Target sequence, a DUF2693 domain-containing protein: MSKQILTDKETKHFLMKAFGCTQQFVWQALTFRRDSETARRIRVLALKRGGKLVDGYVPKCETTHEEVEKTMTQTFGPRVKLVVDKETGDVSVYVDGQLKDSYKNITVPDLMQLQGEVQLMAAAL

Starting minibinder, 63 residues: MRYVINLLPPYNIKNKAERLRAIRENIRPLRRFLAEEKDPKVKRFFRKLIAGYKAMYARELAQ

Here is the predicted structure of the unmutated complex.
């Protein structure tokens, strides 16, 4: 079985409408047979709506602590970075160098959940 | 400027003993960073993070 994101029929129809694409295109995206920006966006949204990634590698998390900036930086493959301000608990998530999400004063349990979600997203890109 | 690098292991480690070891390996450098850190806000962050990994370890051990 190859890497893919499993979704129900309702979610597949939602993705077709959201991206203005065919059922075949959604299938190509979810089975990693297409590697375009639109296909990656489909995969990420599928995961956010409860899709399950199966039979695929997930990027490892690499962590760096910066003493002067007082940040903790975590990378998940070449496209995804998470930066924690250790003084404030503020967190920024970057995809391809663009800020995609931010959180203020994150709790550690929420940070640990976010790390898993970001790792899964990185696997879908 | 000083860089410190830790590797977090994959969360999908199948072997229980390996998962437990990976959690301990994440805690070890944090204890050193906590002991060396002088900024009380950053020390608090390290204490919270260590506590989070210790809770994860306890949950994994109890399974």
């Amino acid at each position: 079985m190859s890497k893919q994101i499993l979704t129900d029929k309702e979610t597949k129809h939602f993705l077709m409408k959201a991206f203005g694409c065919t059922q075949q295109f959604v299938w190509q995206a979810l089975t990693f047979r297409r590697d375009s920006e639109t296909a990656r966006r489909i995969r990420v949204l599928a995961l956010k709506r409860g899709g399950k990634l199966v039979d695929g590698y997930v990027p490892k998390c690499e962590t760096t602590h910066e003493e002067v900036e007082k940040t903790m930086t975590q990378t998940f493959g070449p496209r995804v970075k998470l930066v924690v301000d250790k003084e404030t608990g503020d967190v920024s998530v970057y995809v391809d160098g663009q800020l995609k999400d931010s959180y203020k004063n994150i709790t550690v349990p929420d940070l640990m959940q976010l790390q898993g979600e970001v790792q899964l997203m990185a696997a879908a890109l | 400027m000083r860089y410190v690098i830790n590797l977090l292991p994959p969360y999908n480690i199948k072997n229980k003993a390996e998962r437990l070891r990976a959690i301990r390996e994440n805690i070890r450098p944090l204890r050193r960073f906590l002991a060396e850190e002088k900024d009380p806000k950053v020390k608090r962050f390290f204490r919270k993070l260590i506590a989070g990994y210790k809770a994860m370890y306890a949950r994994e051990l109890a399974q």

The site spans a target strand running through C61 to H65, neighbouring strand and loop residues, and a helix bearing M112 and G116. The starting binder lays its own strand against the target's, while its second helix sets F45 against target M72, V84 and K86, and Y53 and M56 against M112. All structures and outcomes here are computational predictions, not measurements.

## Design 1: R2->K

Binder R2, on the strand, forms a salt bridge with target E67. With lysine, the design ranks level with the start, which remains the incumbent. K2 pairs with target E62 instead, so one salt bridge probably stands in for the other.

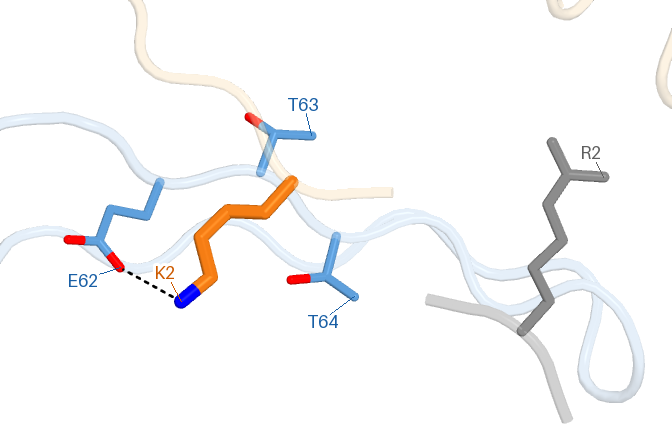
R2->K near target E62, T63 and T64, with the old binder overlaid on the new pose, the old side chain gray, the new one orange and target residues blue. In every panel, a dashed line is a polar contact in that particular model; the discussion ignores those that don't recur across predictions.

## Design 2: P9->L

P9 sits in a binder loop and has no stable contact with the target. The predicted effect of leucine is large and positive, and this design becomes the incumbent. L9 rests against target C61 and F76, and the binder's first two residues gain contacts with target T64, E66 and E67. The longer side chain probably covers a hydrophobic patch that proline cannot reach.

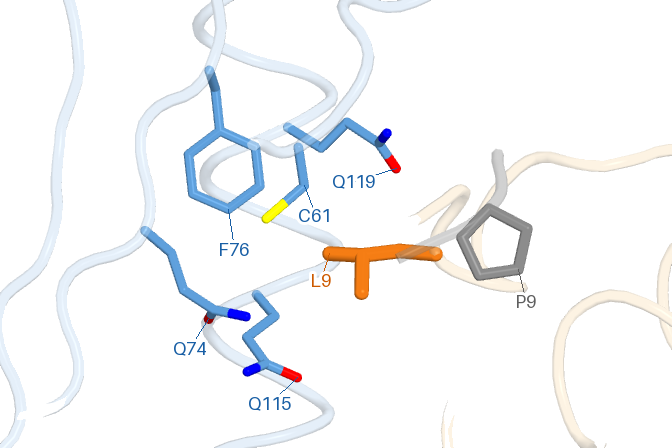
P9->L with target C61, Q74, F76, Q115 and Q119.

## Design 3: Y11->Q

In the same loop, Y11 lies against target M112, Q115 and G116 and hydrogen bonds to Q115. The glutamine variant outperforms the incumbent in silico and is carried forward. Q11 keeps the Q115 bond and adds one to the backbone of M112, while binder N12 gains contact with target L120. A slimmer polar side chain may fit this helix surface better than a ring.

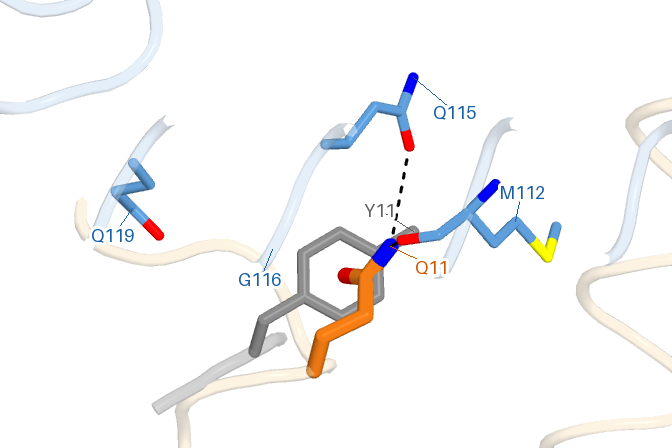
Y11->Q beside target M112, Q115, G116 and Q119.

## Design 4: L49->F

L49, on the binder's second helix, only grazes target M72, V108 and M112. Phenylalanine leaves predicted binding about the same and is not kept. The ring settles against target M72, L111 and M112, and the contacts do not explain why this brings no gain.

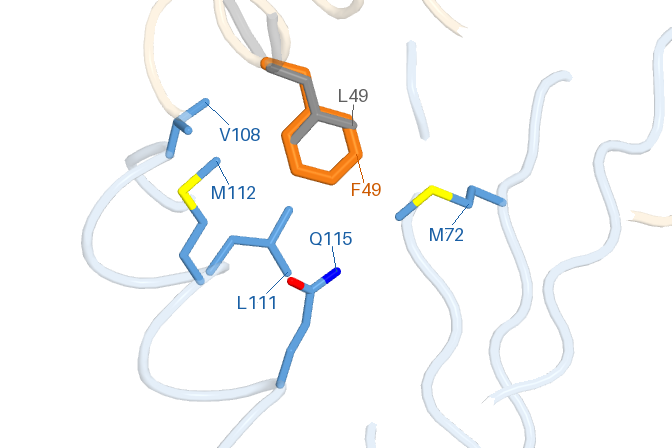
L49->F among target M72, V108, L111, M112 and Q115.

## Design 5: I5->E

Binder strand residue I5 makes marginal contact with target C61 and E62. The predicted effect of glutamate is neutral, so the incumbent stands. E5 has no lasting target contact, suggesting that this side chain contributes little.

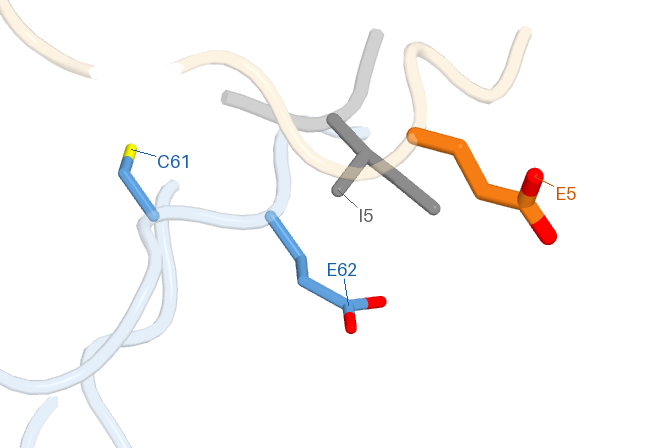
I5->E near target C61 and E62.

## Design 6: N12->W

Binder loop residue N12 hydrogen bonds to target Q119 and the backbone of G116, and touches L120. With tryptophan the design ranks worse, and asparagine stays. W12 contacts target V58, Q119 and L120 and still bonds to Q119, but the G116 bond disappears, as does the bond from binder Q11 to target Q115. The bulky ring likely disturbs a polar network worth more than the added packing.

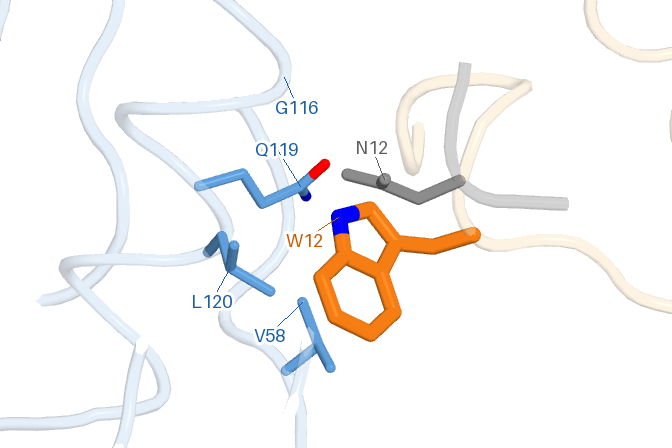
N12->W with target V58, G116, Q119 and L120.

## Design 7: L7->M

L7, in the binder loop, has no consistent target partner in the incumbent. Methionine makes no appreciable difference to the ranking and is set aside. M7 touches target T63 and forms a backbone hydrogen bond with C61, though such a bond needs no particular side chain.

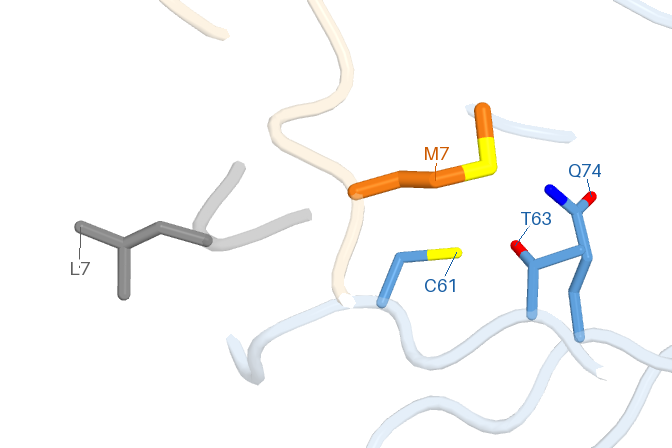
L7->M near target C61, T63 and Q74, with the old binder overlaid on the new pose.

## Design 8: V4->R

On the binder strand, V4 brushes target E62 and T63. The arginine variant performs much like the incumbent in silico and does not replace it. R4 only skims target E62, T63 and T64, and binder L9 loses contact with target Q115. The new charge finds no salt bridge, which may be why it adds nothing.

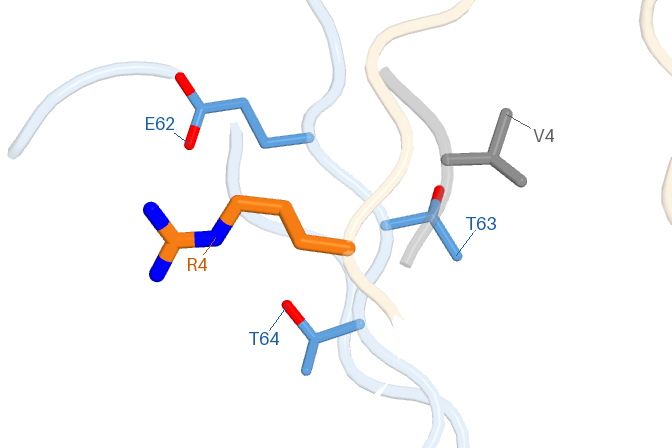
V4->R beside target E62, T63 and T64, with the old binder overlaid on the new pose.

## Design 9: L8->M

Binder loop residue L8 makes no persistent contact with the target. Predicted binding is essentially unchanged with methionine, so leucine remains. M8 is equally unengaged, consistent with a conservative swap at the interface margin.

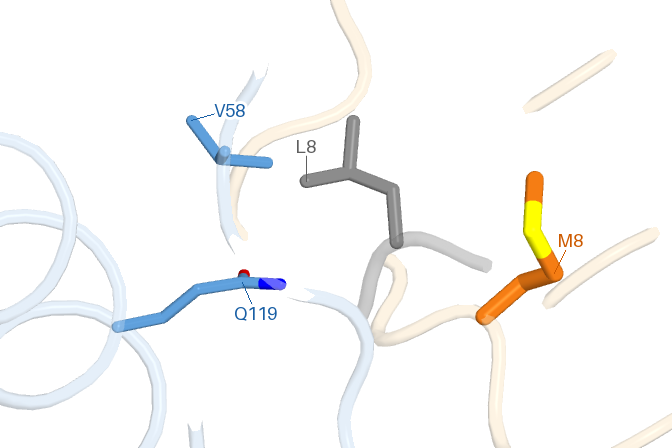
L8->M near target V58 and Q119.

## Design 10: L8->Y/F45->M

Binder L8 lacks a regular partner, whereas F45 lies against target M72, V84 and K86. The double mutant ranks alongside the incumbent, and neither mutation is kept. Y8 reaches target P59 and K60, while M45 retains only K86. Binder Y3 and L49 pick up target E67 and V108, respectively, and binder L9 loses Q115. Gains may offset losses, but the two mutations' effects cannot be separated.

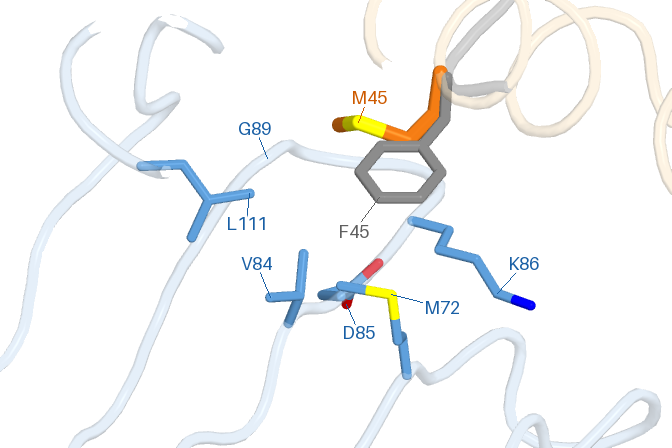
F45->M with target M72, V84, K86 and L111 among the residues shown.

## Design 11: F33->H

F33, on the binder's first helix, leans on target H65. Histidine has a neutral predicted effect and is not adopted. H33 holds the same contact, suggesting that either ring serves. New links from the binder's first three residues to target E62, T63 and H65 bring no evident benefit.

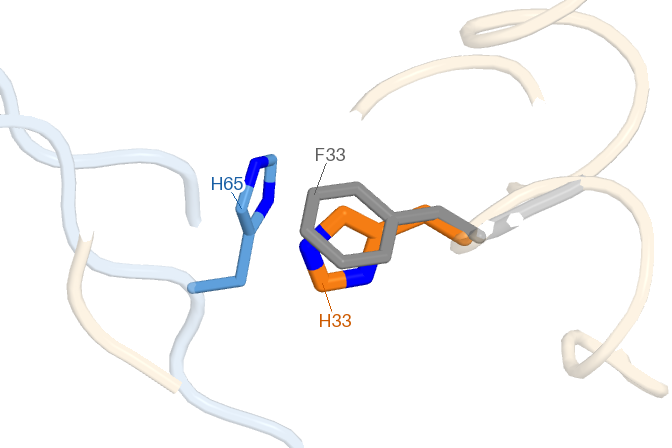
F33->H beside target H65.

## Design 12: M1->G/E60->T

Binder M1 lightly touches target H65 and E66, and binder E60, late in the second helix, has no stable target contact. Predicted binding is stronger with the pair, making this the incumbent. Neither new residue engages the target, but binder R2 gains contact with target H65, and binder Y3 touches and hydrogen bonds to target E62. The strand may seat better, although neither mutation can be credited alone.

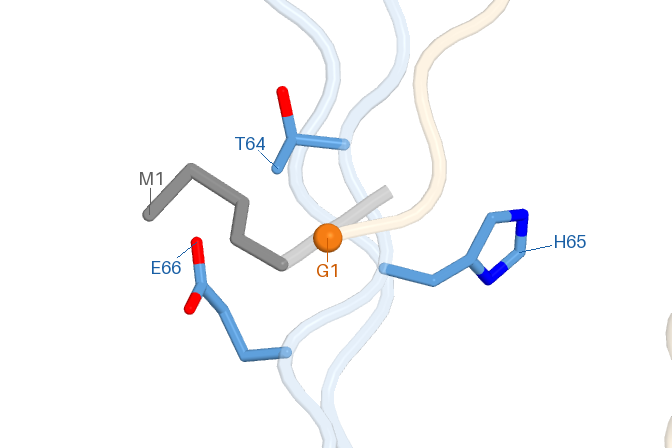
M1->G near target T64, H65 and E66.

## Design 13: F46->Y

On the binder's second helix, F46 contacts target H65 and K86. Tyrosine ranks about the same, and the incumbent holds. Y46 adds a hydrogen bond to K86 but leaves H65, plausibly an even trade.

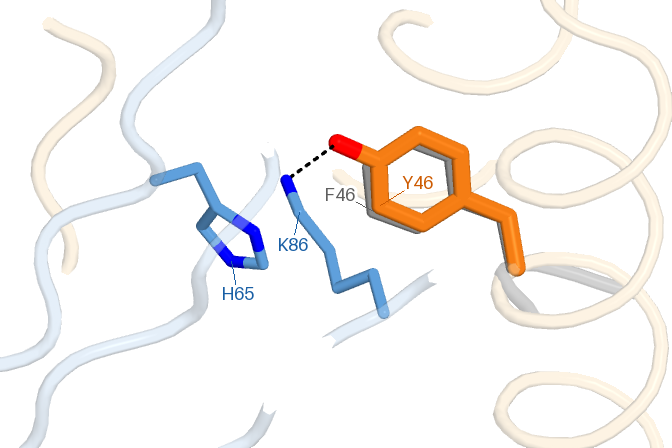
F46->Y with target H65 and K86.

## Design 14: Y3->R

Binder Y3 lies against target E62 and hydrogen bonds to it. Arginine neither helps nor hurts in silico and is not retained. R3 forms a salt bridge with the same glutamate, so either kind of polar pairing appears adequate.

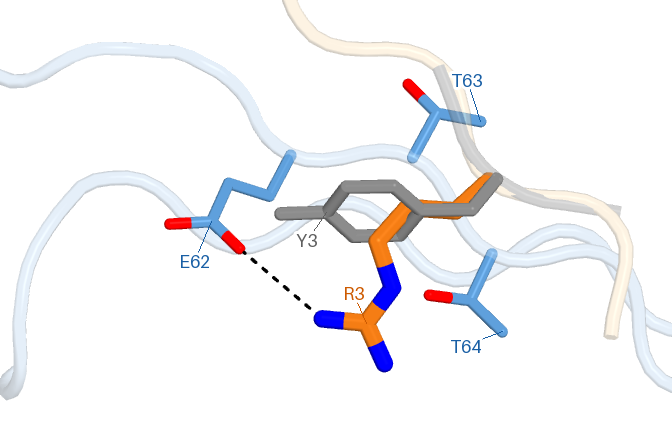
Y3->R beside target E62, T63 and T64.

## Design 15: N6->W/F45->D

Binder N6 pairs backbone to backbone with target C61, while F45 nestles among target M72, V84, K86 and L111. The design underperforms the incumbent by a wide margin in silico and is dropped. W6 touches target K60 and E62 but lacks the C61 bond, and D45 keeps only K86. The binder strand also loses hydrogen bonds to target H65 and E62, while its tip gains contacts with E66 and E67. A charge at a hydrophobic patch and disrupted strand pairing are both plausible causes, and neither is tested alone.

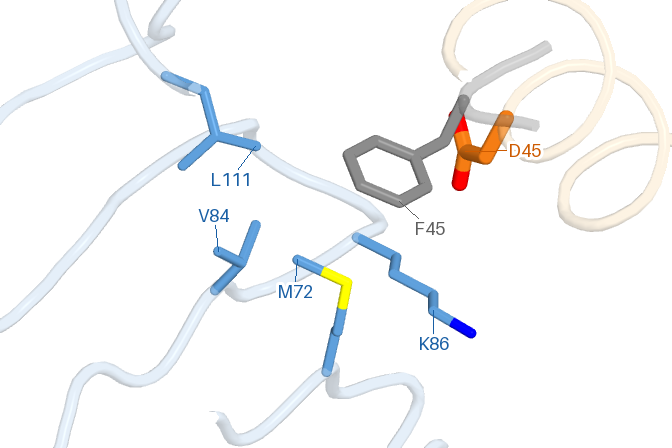
F45->D among target M72, V84, K86 and L111.

## Design 16: K48->Y

K48, on the binder's second helix, makes glancing contact with target V108. The ranking hardly moves with tyrosine, and lysine stays. Y48 also only grazes V108, so the position is probably too peripheral for the ring to matter.

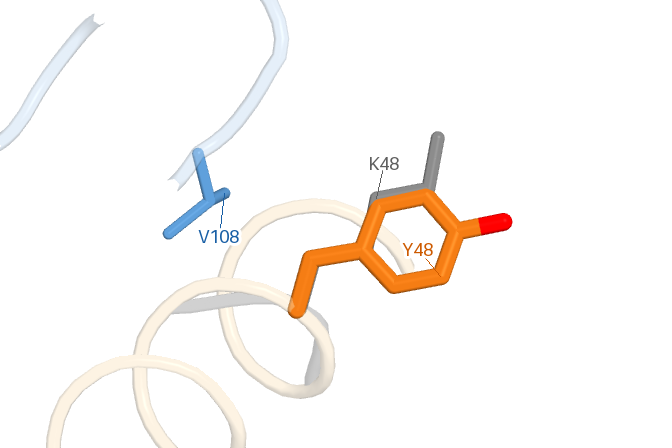
K48->Y near target V108.

## The final design and what the target favors

The best design overall carries M1->G/P9->L/Y11->Q/E60->T. It ranks far better than the start, and its interface is predicted with confidence.

Final sequence: GRYVINLLLPQNIKNKAERLRAIRENIRPLRRFLAEEKDPKVKRFFRKLIAGYKAMYARTLAQ

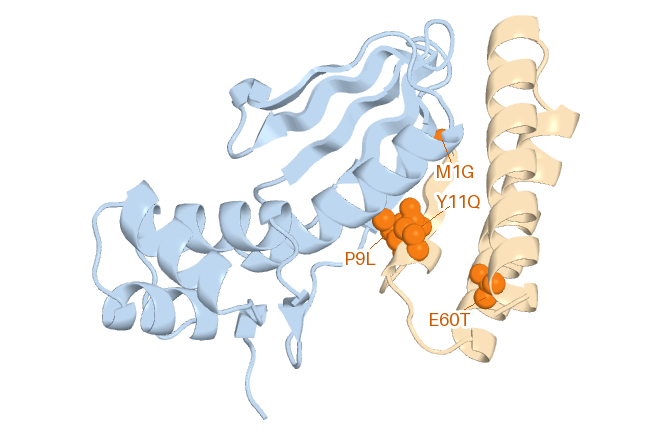
The final complex, with the target pale blue, the binder pale orange and side chains that differ from the start as orange spheres.

The predictions favor a binder loop that combines a hydrophobic anchor with compact polar residues. Leucine at position 9, the clearest single gain, contacts target C61, F76, Q115 and Q119. The amides of binder Q11 and N12 suit the target helix, where these residues hydrogen bond to the backbone at M112 and G116. The aromatic alternatives, Y11 and W12, rank worse.

Along the strand, binder R2, V4 and N6 pair with the backbones of target H65, T63 and C61. This pairing appears to matter more than the side chains at positions 2 to 5, where every mutation tried is neutral.

On the binder helices, F45 covers the patch formed by target M72, V84 and L111, and a nonpolar residue seems the safer choice there, although it is only varied in double mutants. Binder F33 and F46 meet target H65 and tolerate similar rings. Binder D39 pairs with target K70 and binder Y53 touches target M112, but neither is varied.

The predictions argue against crowding the polar loop, and against combining bulk at position 6 with negative charge at 45. Extra contacts alone, as at position 49, do not ensure stronger predicted binding.